# Side-chain changes in a minibinder against a HEAT repeat protein

A tryptophan presents its broad indole ring on the helical surface of a HEAT repeat domain-containing protein from a Planctomycetaceae bacterium. It shares the site examined here with a tyrosine, aliphatic side chains and several charged residues.

Target sequence: MKIKAREAAERGLDDKSASVRIALARALCHLEHPEKALPVLINELKTGNQWERLQAAIVLDEIDEQARPVLEQMRVGLEFQEGFNARGKYRVRVMNRALNQLEGTNRTVQ

Starting sequence of the 68-residue minibinder: SLEGMSLDELYDEFDRLIRAALANNPDDVDKLNRVFDKLAEAYRAEDAGAPEEEVKAPLRAAIEILRQ

Backbone model:
């Protein structure tokens, strides 16, 4: 039942593994219950390692309009870090695409 | 076939495959590292203004790794 799946996914949002937290946040968004998922995704986008930030950015792009409540917080996904690499560049491109789609813009990034 | 795809089509295919890979097998770090090493080659060629094929070739290689 969708209610039991929702509750199980919500319980996993504080799992010790970032990959598990992101996967369950994604599952909640697919069940059309993004409310508890969005803060988790934004936190991973802000504080995760390069893999975790990338995974969070990909989910935020995938869910499109469901991400609108955190649109301004998604801008942290455009920030480069010291040691810029292909993972970081790809994250920035994914996040730029997501923001362009939500805002109806066509900004470019390097 | 990948050989007939434009650069934009190759990036779109990459996006589709990496999303699936991270959703299904995020723990396959060695494969993901190989994929992003190839993406890094494509990005460096792009930044250097290299001929389009020098960007496409490593991008196709990244896609082939994801398809394995």

All structures and binding outcomes were computational estimates, and none was measured experimentally. In the starting model, the binder's first helix ran past target L54, I58, D61 and R97, its second reached from target W51 to K89 and R93, and both touched target Y90. Each candidate was compared with its parent sequence, the best design at that point.

## R19K + D47E

Predicted affinity was lower with R19K + D47E. In the first helix, binder R19 had lain against target I58 and E62 and formed a salt bridge with D61, despite the nearby positive charge of R97. Lysine kept only the I58 contact. Because binder E47 preserved the bridge to target K89, losing the D61 pairing was the likelier cause.

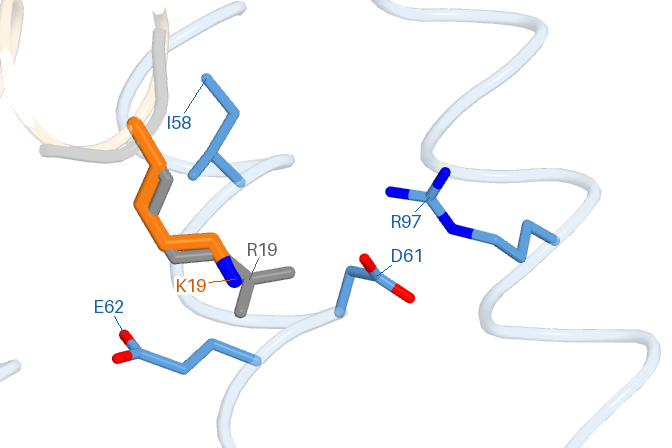
R19K beside target I58, D61, E62 and R97, with the old side chain gray, the new one orange and target residues blue. The close-ups each come from a single predicted structure, whose polar contacts are dashed; the text follows the consensus of the predictions, so the two can differ.

## Y11L + R19E

Y11L + R19E was computed to be strongly unfavorable. Binder Y11 had only grazed target R93, whereas R19 had paired with target D61. The candidate could not be placed reliably, so repulsion between the new glutamate and target D61 and E62 remained an inference.

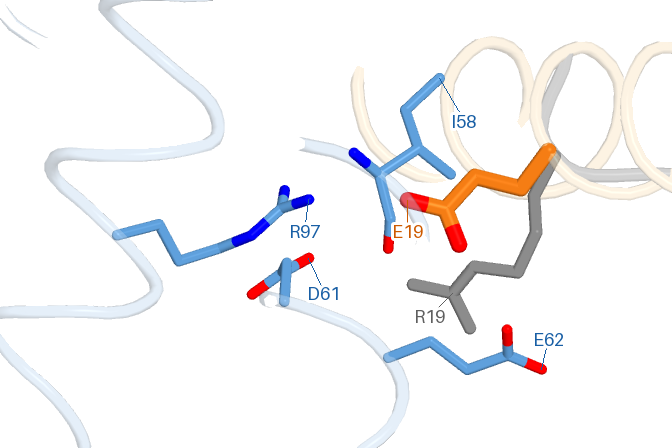
R19E laid onto the parent's pose, with target I58, D61, E62 and R97.

## Y11F + R19M

With Y11F + R19M, predicted affinity was much lower. No trustworthy arrangement emerged, although phenylalanine preserved the ring at binder position 11. Methionine is long but uncharged, which suggested that length alone could not replace arginine opposite target D61.

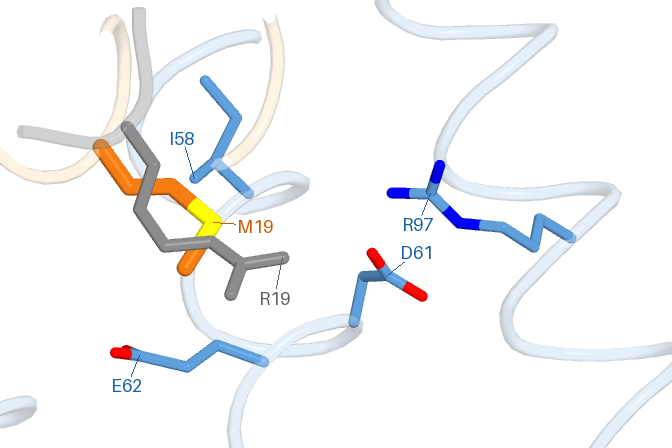
R19M near target I58, D61, E62 and R97.

## L22F + N33E

L22F + N33E gave much higher predicted affinity, and both changes were carried forward. Binder L22 had touched target L54 and Q55; phenylalanine also reached W51 and I58. In the second helix, binder E33 rested against target W51, which asparagine had only brushed. Fuller coverage of this largely hydrophobic patch plausibly explained the gain, though neither change was tested alone.

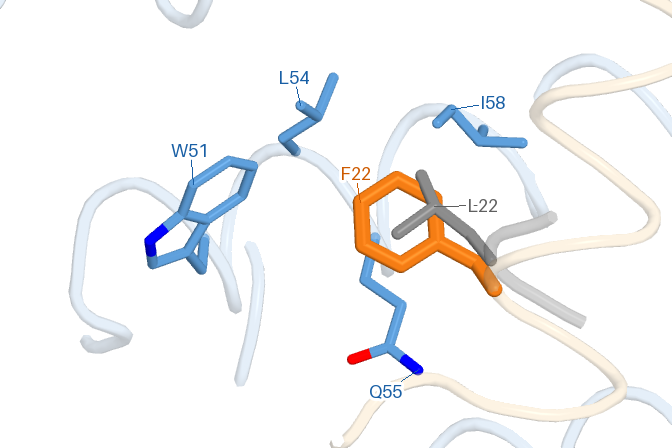
L22F among target W51, L54, Q55 and I58.

## D27S + F36L

Predicted affinity fell sharply for D27S + F36L. Binder F36, in the second helix, had spanned target W51, L54, A86, R87 and Y90, and leucine lost L54 and A86. Binder Y43 also left target A86, while loop position 27 lost its faint contact with target S19. New salt bridges, from binder E33 to target R87 and binder D47 to target R93, apparently could not offset the thinner packing.

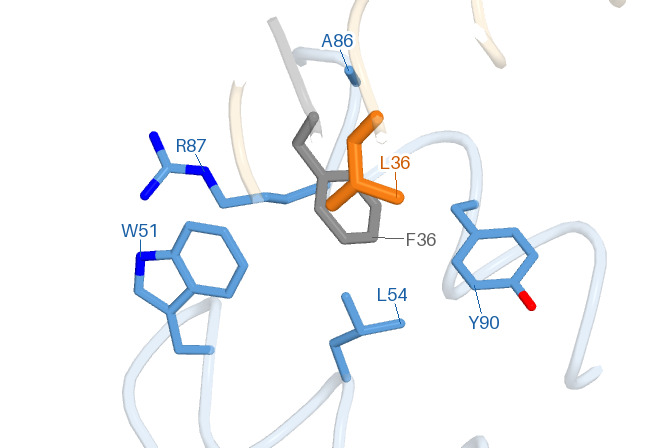
F36L with target W51, L54, A86, R87 and Y90.

## F14L + L39K

The pair F14L + L39K was computed to be very unfavorable. Binder F14 and L39 had both leaned on target Y90. The binder now sat differently, with L14 making no lasting contact and K39 pairing with the target's D15. Introducing a charge probably disrupted the nonpolar surface that had received the tyrosine.

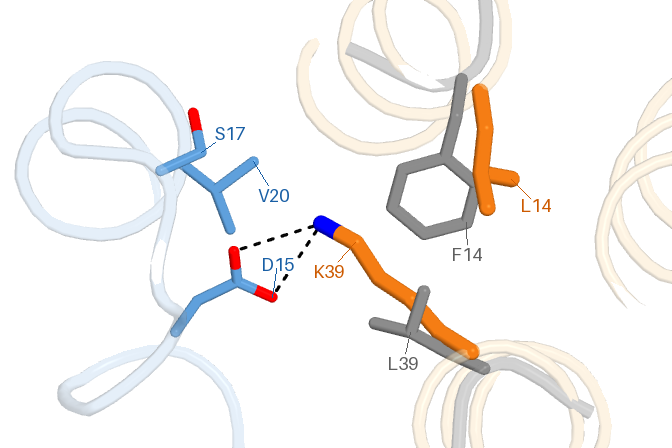
L39K + F14L, with the parent laid onto the candidate's pose beside target D15, S17 and V20.

## Y43W + E46Y

Y43W + E46Y had much lower predicted affinity. In the second helix, tryptophan retained the tyrosine's contacts with target A86, K89 and R93 and added F84 and Y90. However, binder position 46 gave up its salt bridge to target R93, binder L39 left target Y90, and binder R19 left target E62. These losses may have outweighed the larger ring's reach.

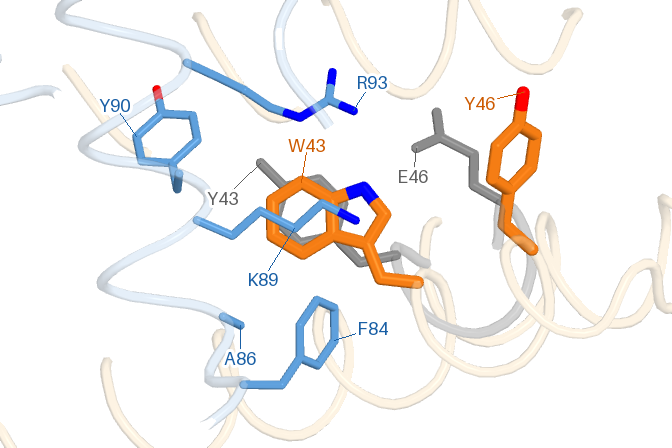
Y43W + E46Y facing target F84, A86, K89, Y90 and R93.

## D15Y + Y43D

A large drop in predicted affinity followed D15Y + Y43D. Binder D15 had hydrogen-bonded to target Y90 and paired with R97, while binder Y43 had covered target A86, K89 and R93. Exchanging acid and ring presumably disturbed these interactions, but the model was too uncertain to show new contacts.

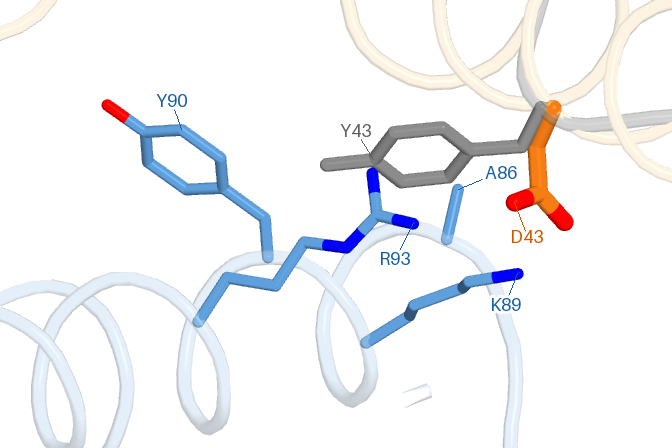
Y43D superimposed on the parent's pose, with target A86, K89, Y90 and R93.

## F14E + I18K

F14E + I18K proved highly unfavorable in the calculations. Both first-helix residues had touched target Y90, and binder I18 also met target I58. No dependable pose was found; the cost of burying charges against nonpolar groups offered a likely explanation.

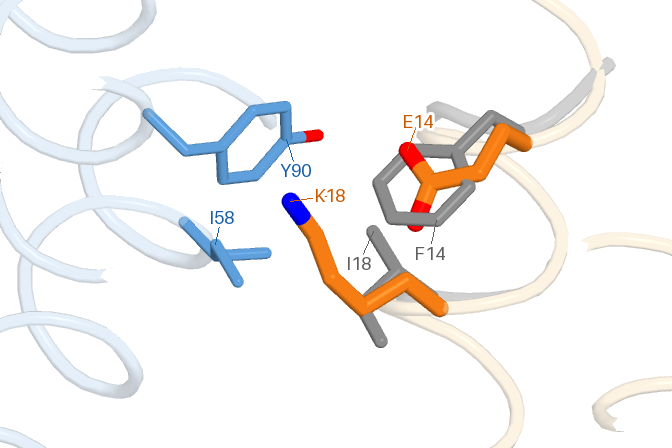
I18K + F14E laid onto the parent's pose near target I58 and Y90.

## D27Y + V29I

For D27Y + V29I, predicted affinity was higher, and the candidate became the parent sequence. Binder D27 had scarcely reached target S19 from the loop, whereas tyrosine lay against S19 and Q55. Isoleucine firmed up valine's marginal contact with target W51, and binder N25 gained target A23. Either larger side chain could have helped by extending the interface's edge.

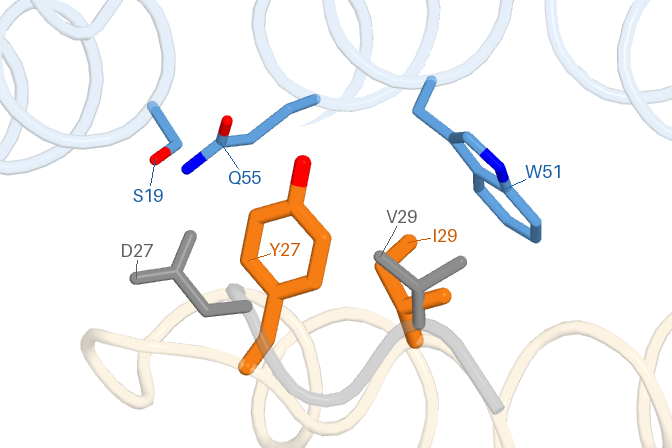
D27Y + V29I beside target S19, W51 and Q55.

## A40D + D47E

A40D + D47E left predicted affinity about the same and was not retained. Binder A40 had skimmed target A86; aspartate settled against it and hydrogen-bonded to its backbone, perhaps only repaying the cost of shedding water. Binder E47 again maintained the bridge to target K89.

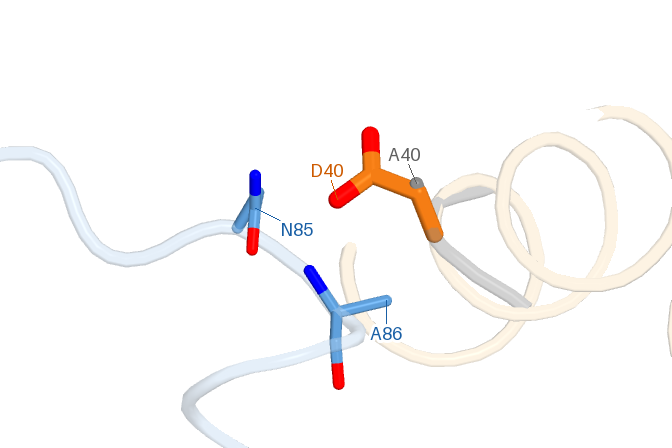
A40D next to target N85 and A86.

## I18T + R67Q

I18T + R67Q was computed to be roughly neutral, so the parent sequence stood. Threonine kept the contact with target Y90 but lost I58, possibly offset by binder D15 lying more closely against target Y90. Binder position 67, in the third helix, had no stable target contact with either side chain.

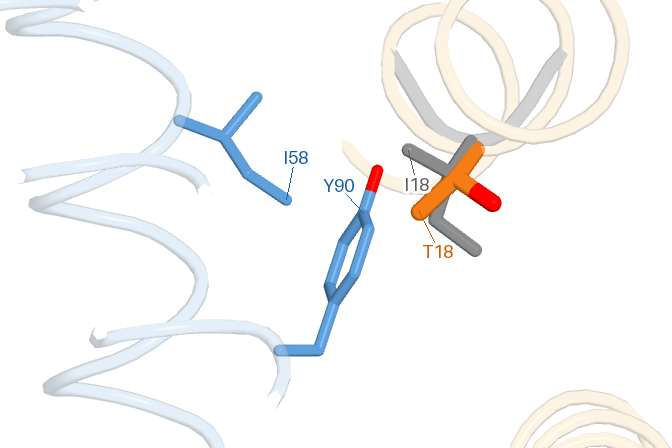
I18T with target I58 and Y90.

## F14Y + D15Y

Predicted affinity was far lower after F14Y + D15Y. The changes added a hydroxyl to a ring that had touched target Y90 and removed the carboxylate that had engaged target Y90 and R97. Crowding or lost charge pairing was plausible, but no reliable complex was available to distinguish them.

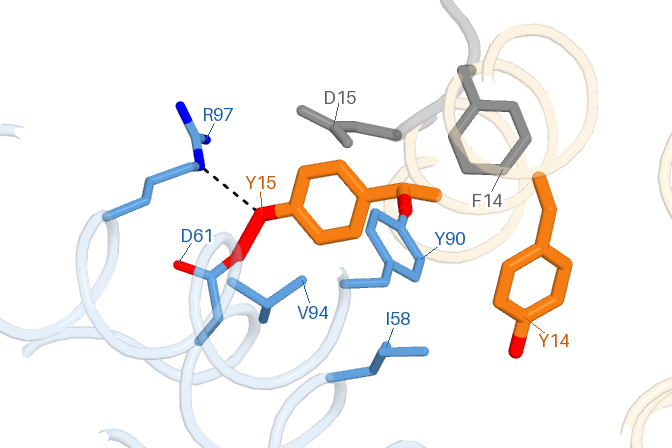
D15Y + F14Y near target I58, D61, Y90, V94 and R97.

## N25T + P58A

N25T + P58A made little difference to predicted affinity and was set aside. Binder loop position 25 traded target A23 for V20, apparently an even exchange. Binder position 58, in the third helix, made no persistent target contact before or after.

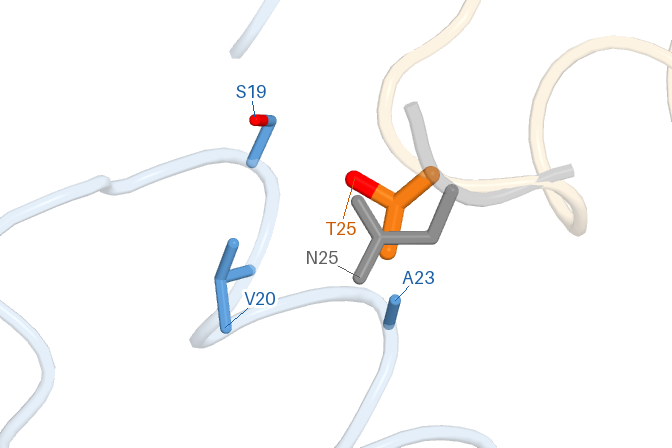
N25T beside target S19, V20 and A23.

## F22L + Y27D

Restoring two starting residues through F22L + Y27D was computed to be strongly unfavorable. Leucine held target Q55 but lost W51, L54 and I58. Aspartate lost target Q55 and merely grazed S19, and binder N25 left target A23. This supported a role for the aromatic pair without separating their contributions.

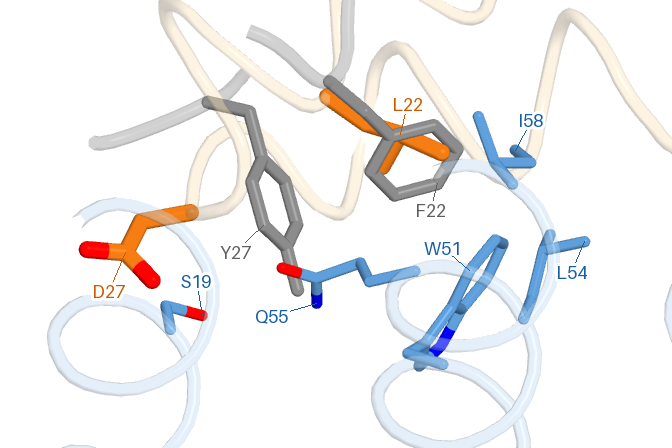
F22L + Y27D with target S19, W51, L54, Q55 and I58.

## I18V + N25L

With I18V + N25L, predicted affinity was essentially unchanged, and the parent sequence was kept. Valine only just reached target I58 and Y90, while leucine extended the loop's contact from target A23 to S19 and V20. Binder Y27 lost target S19 and binder I29 lost target W51, so gains and losses seemed to cancel.

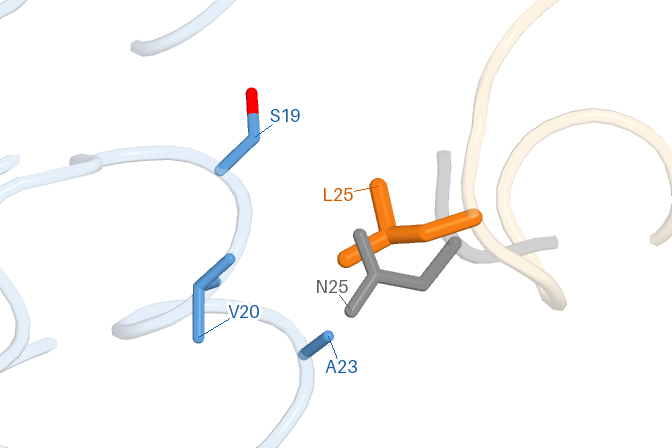
N25L alongside target S19, V20 and A23.

## I29M + E33Y

I29M + E33Y lowered predicted affinity greatly. Both second-helix positions still met target W51, and tyrosine added a hydrogen bond to it. Binder N25 lost target A23, but the contacts did not explain so large a decline.

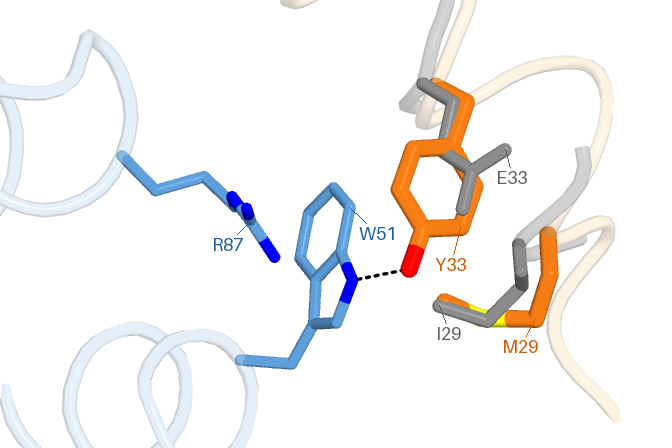
E33Y + I29M near target W51 and R87.

## F22Y + L32F

Much lower predicted affinity resulted from F22Y + L32F. Binder Y22 kept target L54, Q55 and I58 but lost W51, which binder position 32 still touched. In the loop, N25 and Y27 lost target A23 and Q55, respectively. The added hydroxyl or the bulkier residue at position 32 may have strained a close fit.

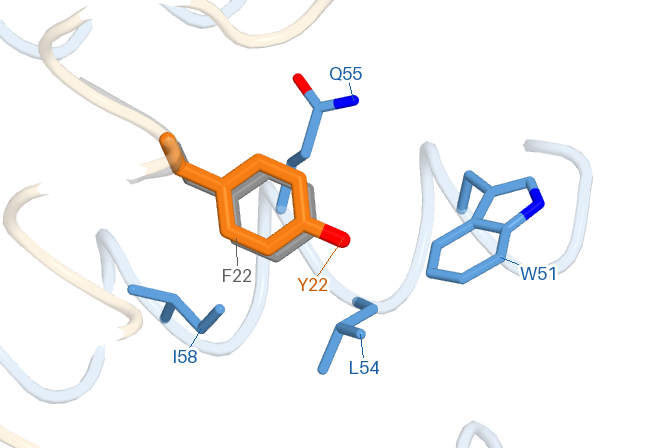
F22Y among target W51, L54, Q55 and I58.

## A23Q + Y43D

A23Q + Y43D was computed to be unfavorable. Glutamine made fuller contact with target R26 than alanine had. Binder D43 stayed against target K89 and paired with R93 but lost A86, while binder E46 lost its own bridge to R93. The aspartate thus appeared to take over an existing pairing at the expense of aromatic packing.

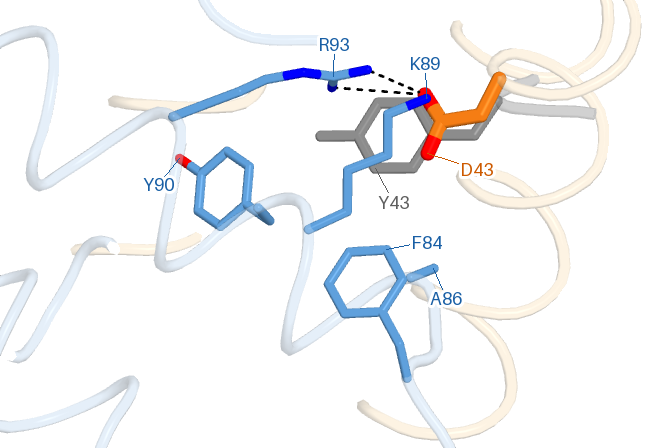
Y43D facing target F84, A86, K89, Y90 and R93.

## The resulting design and the target's preferences

The best design overall carried L22F + D27Y + V29I + N33E. Its interface was modelled with confidence, and its predicted affinity was much higher than that of the starting design.

Final sequence: SLEGMSLDELYDEFDRLIRAAFANNPYDIDKLERVFDKLAEAYRAEDAGAPEEEVKAPLRAAIEILRQ

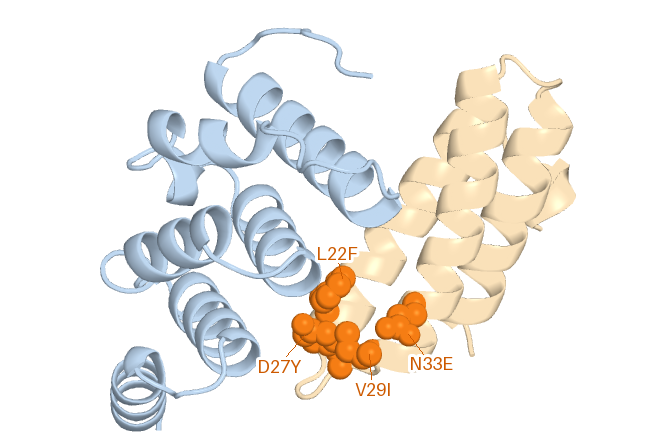
The whole final complex, with the target pale blue, the binder pale orange and side chains differing from the start as orange spheres.

The predictions favored close nonpolar coverage of target W51, L54, I58 and Y90. Phenylalanines at binder positions 22 and 36 spanned this surface, binder I29, L32 and E33 surrounded the tryptophan, and binder F14, I18 and L39 met the tyrosine. Tyrosines at binder positions 27 and 43 covered the edges. The favored charges were complementary: binder R19 opposite target D61, and acids at binder positions 15, 46 and 47 opposite target R97, R93 and K89, respectively.

Because changes came in pairs, preferences at single positions remained inferences. The predictions argued against replacing binder R19 or D15, placing charges at positions 14, 18 or 39, shrinking F22 or F36, exchanging Y43 for aspartate or tryptophan, and adding further bulk around target W51. Binder positions 18, 25, 40 and 47 tolerated modest changes. Extra hydrogen bonds or salt bridges did not by themselves ensure higher predicted affinity; the calculations favored well-fitted rings with the existing charge pairs left intact.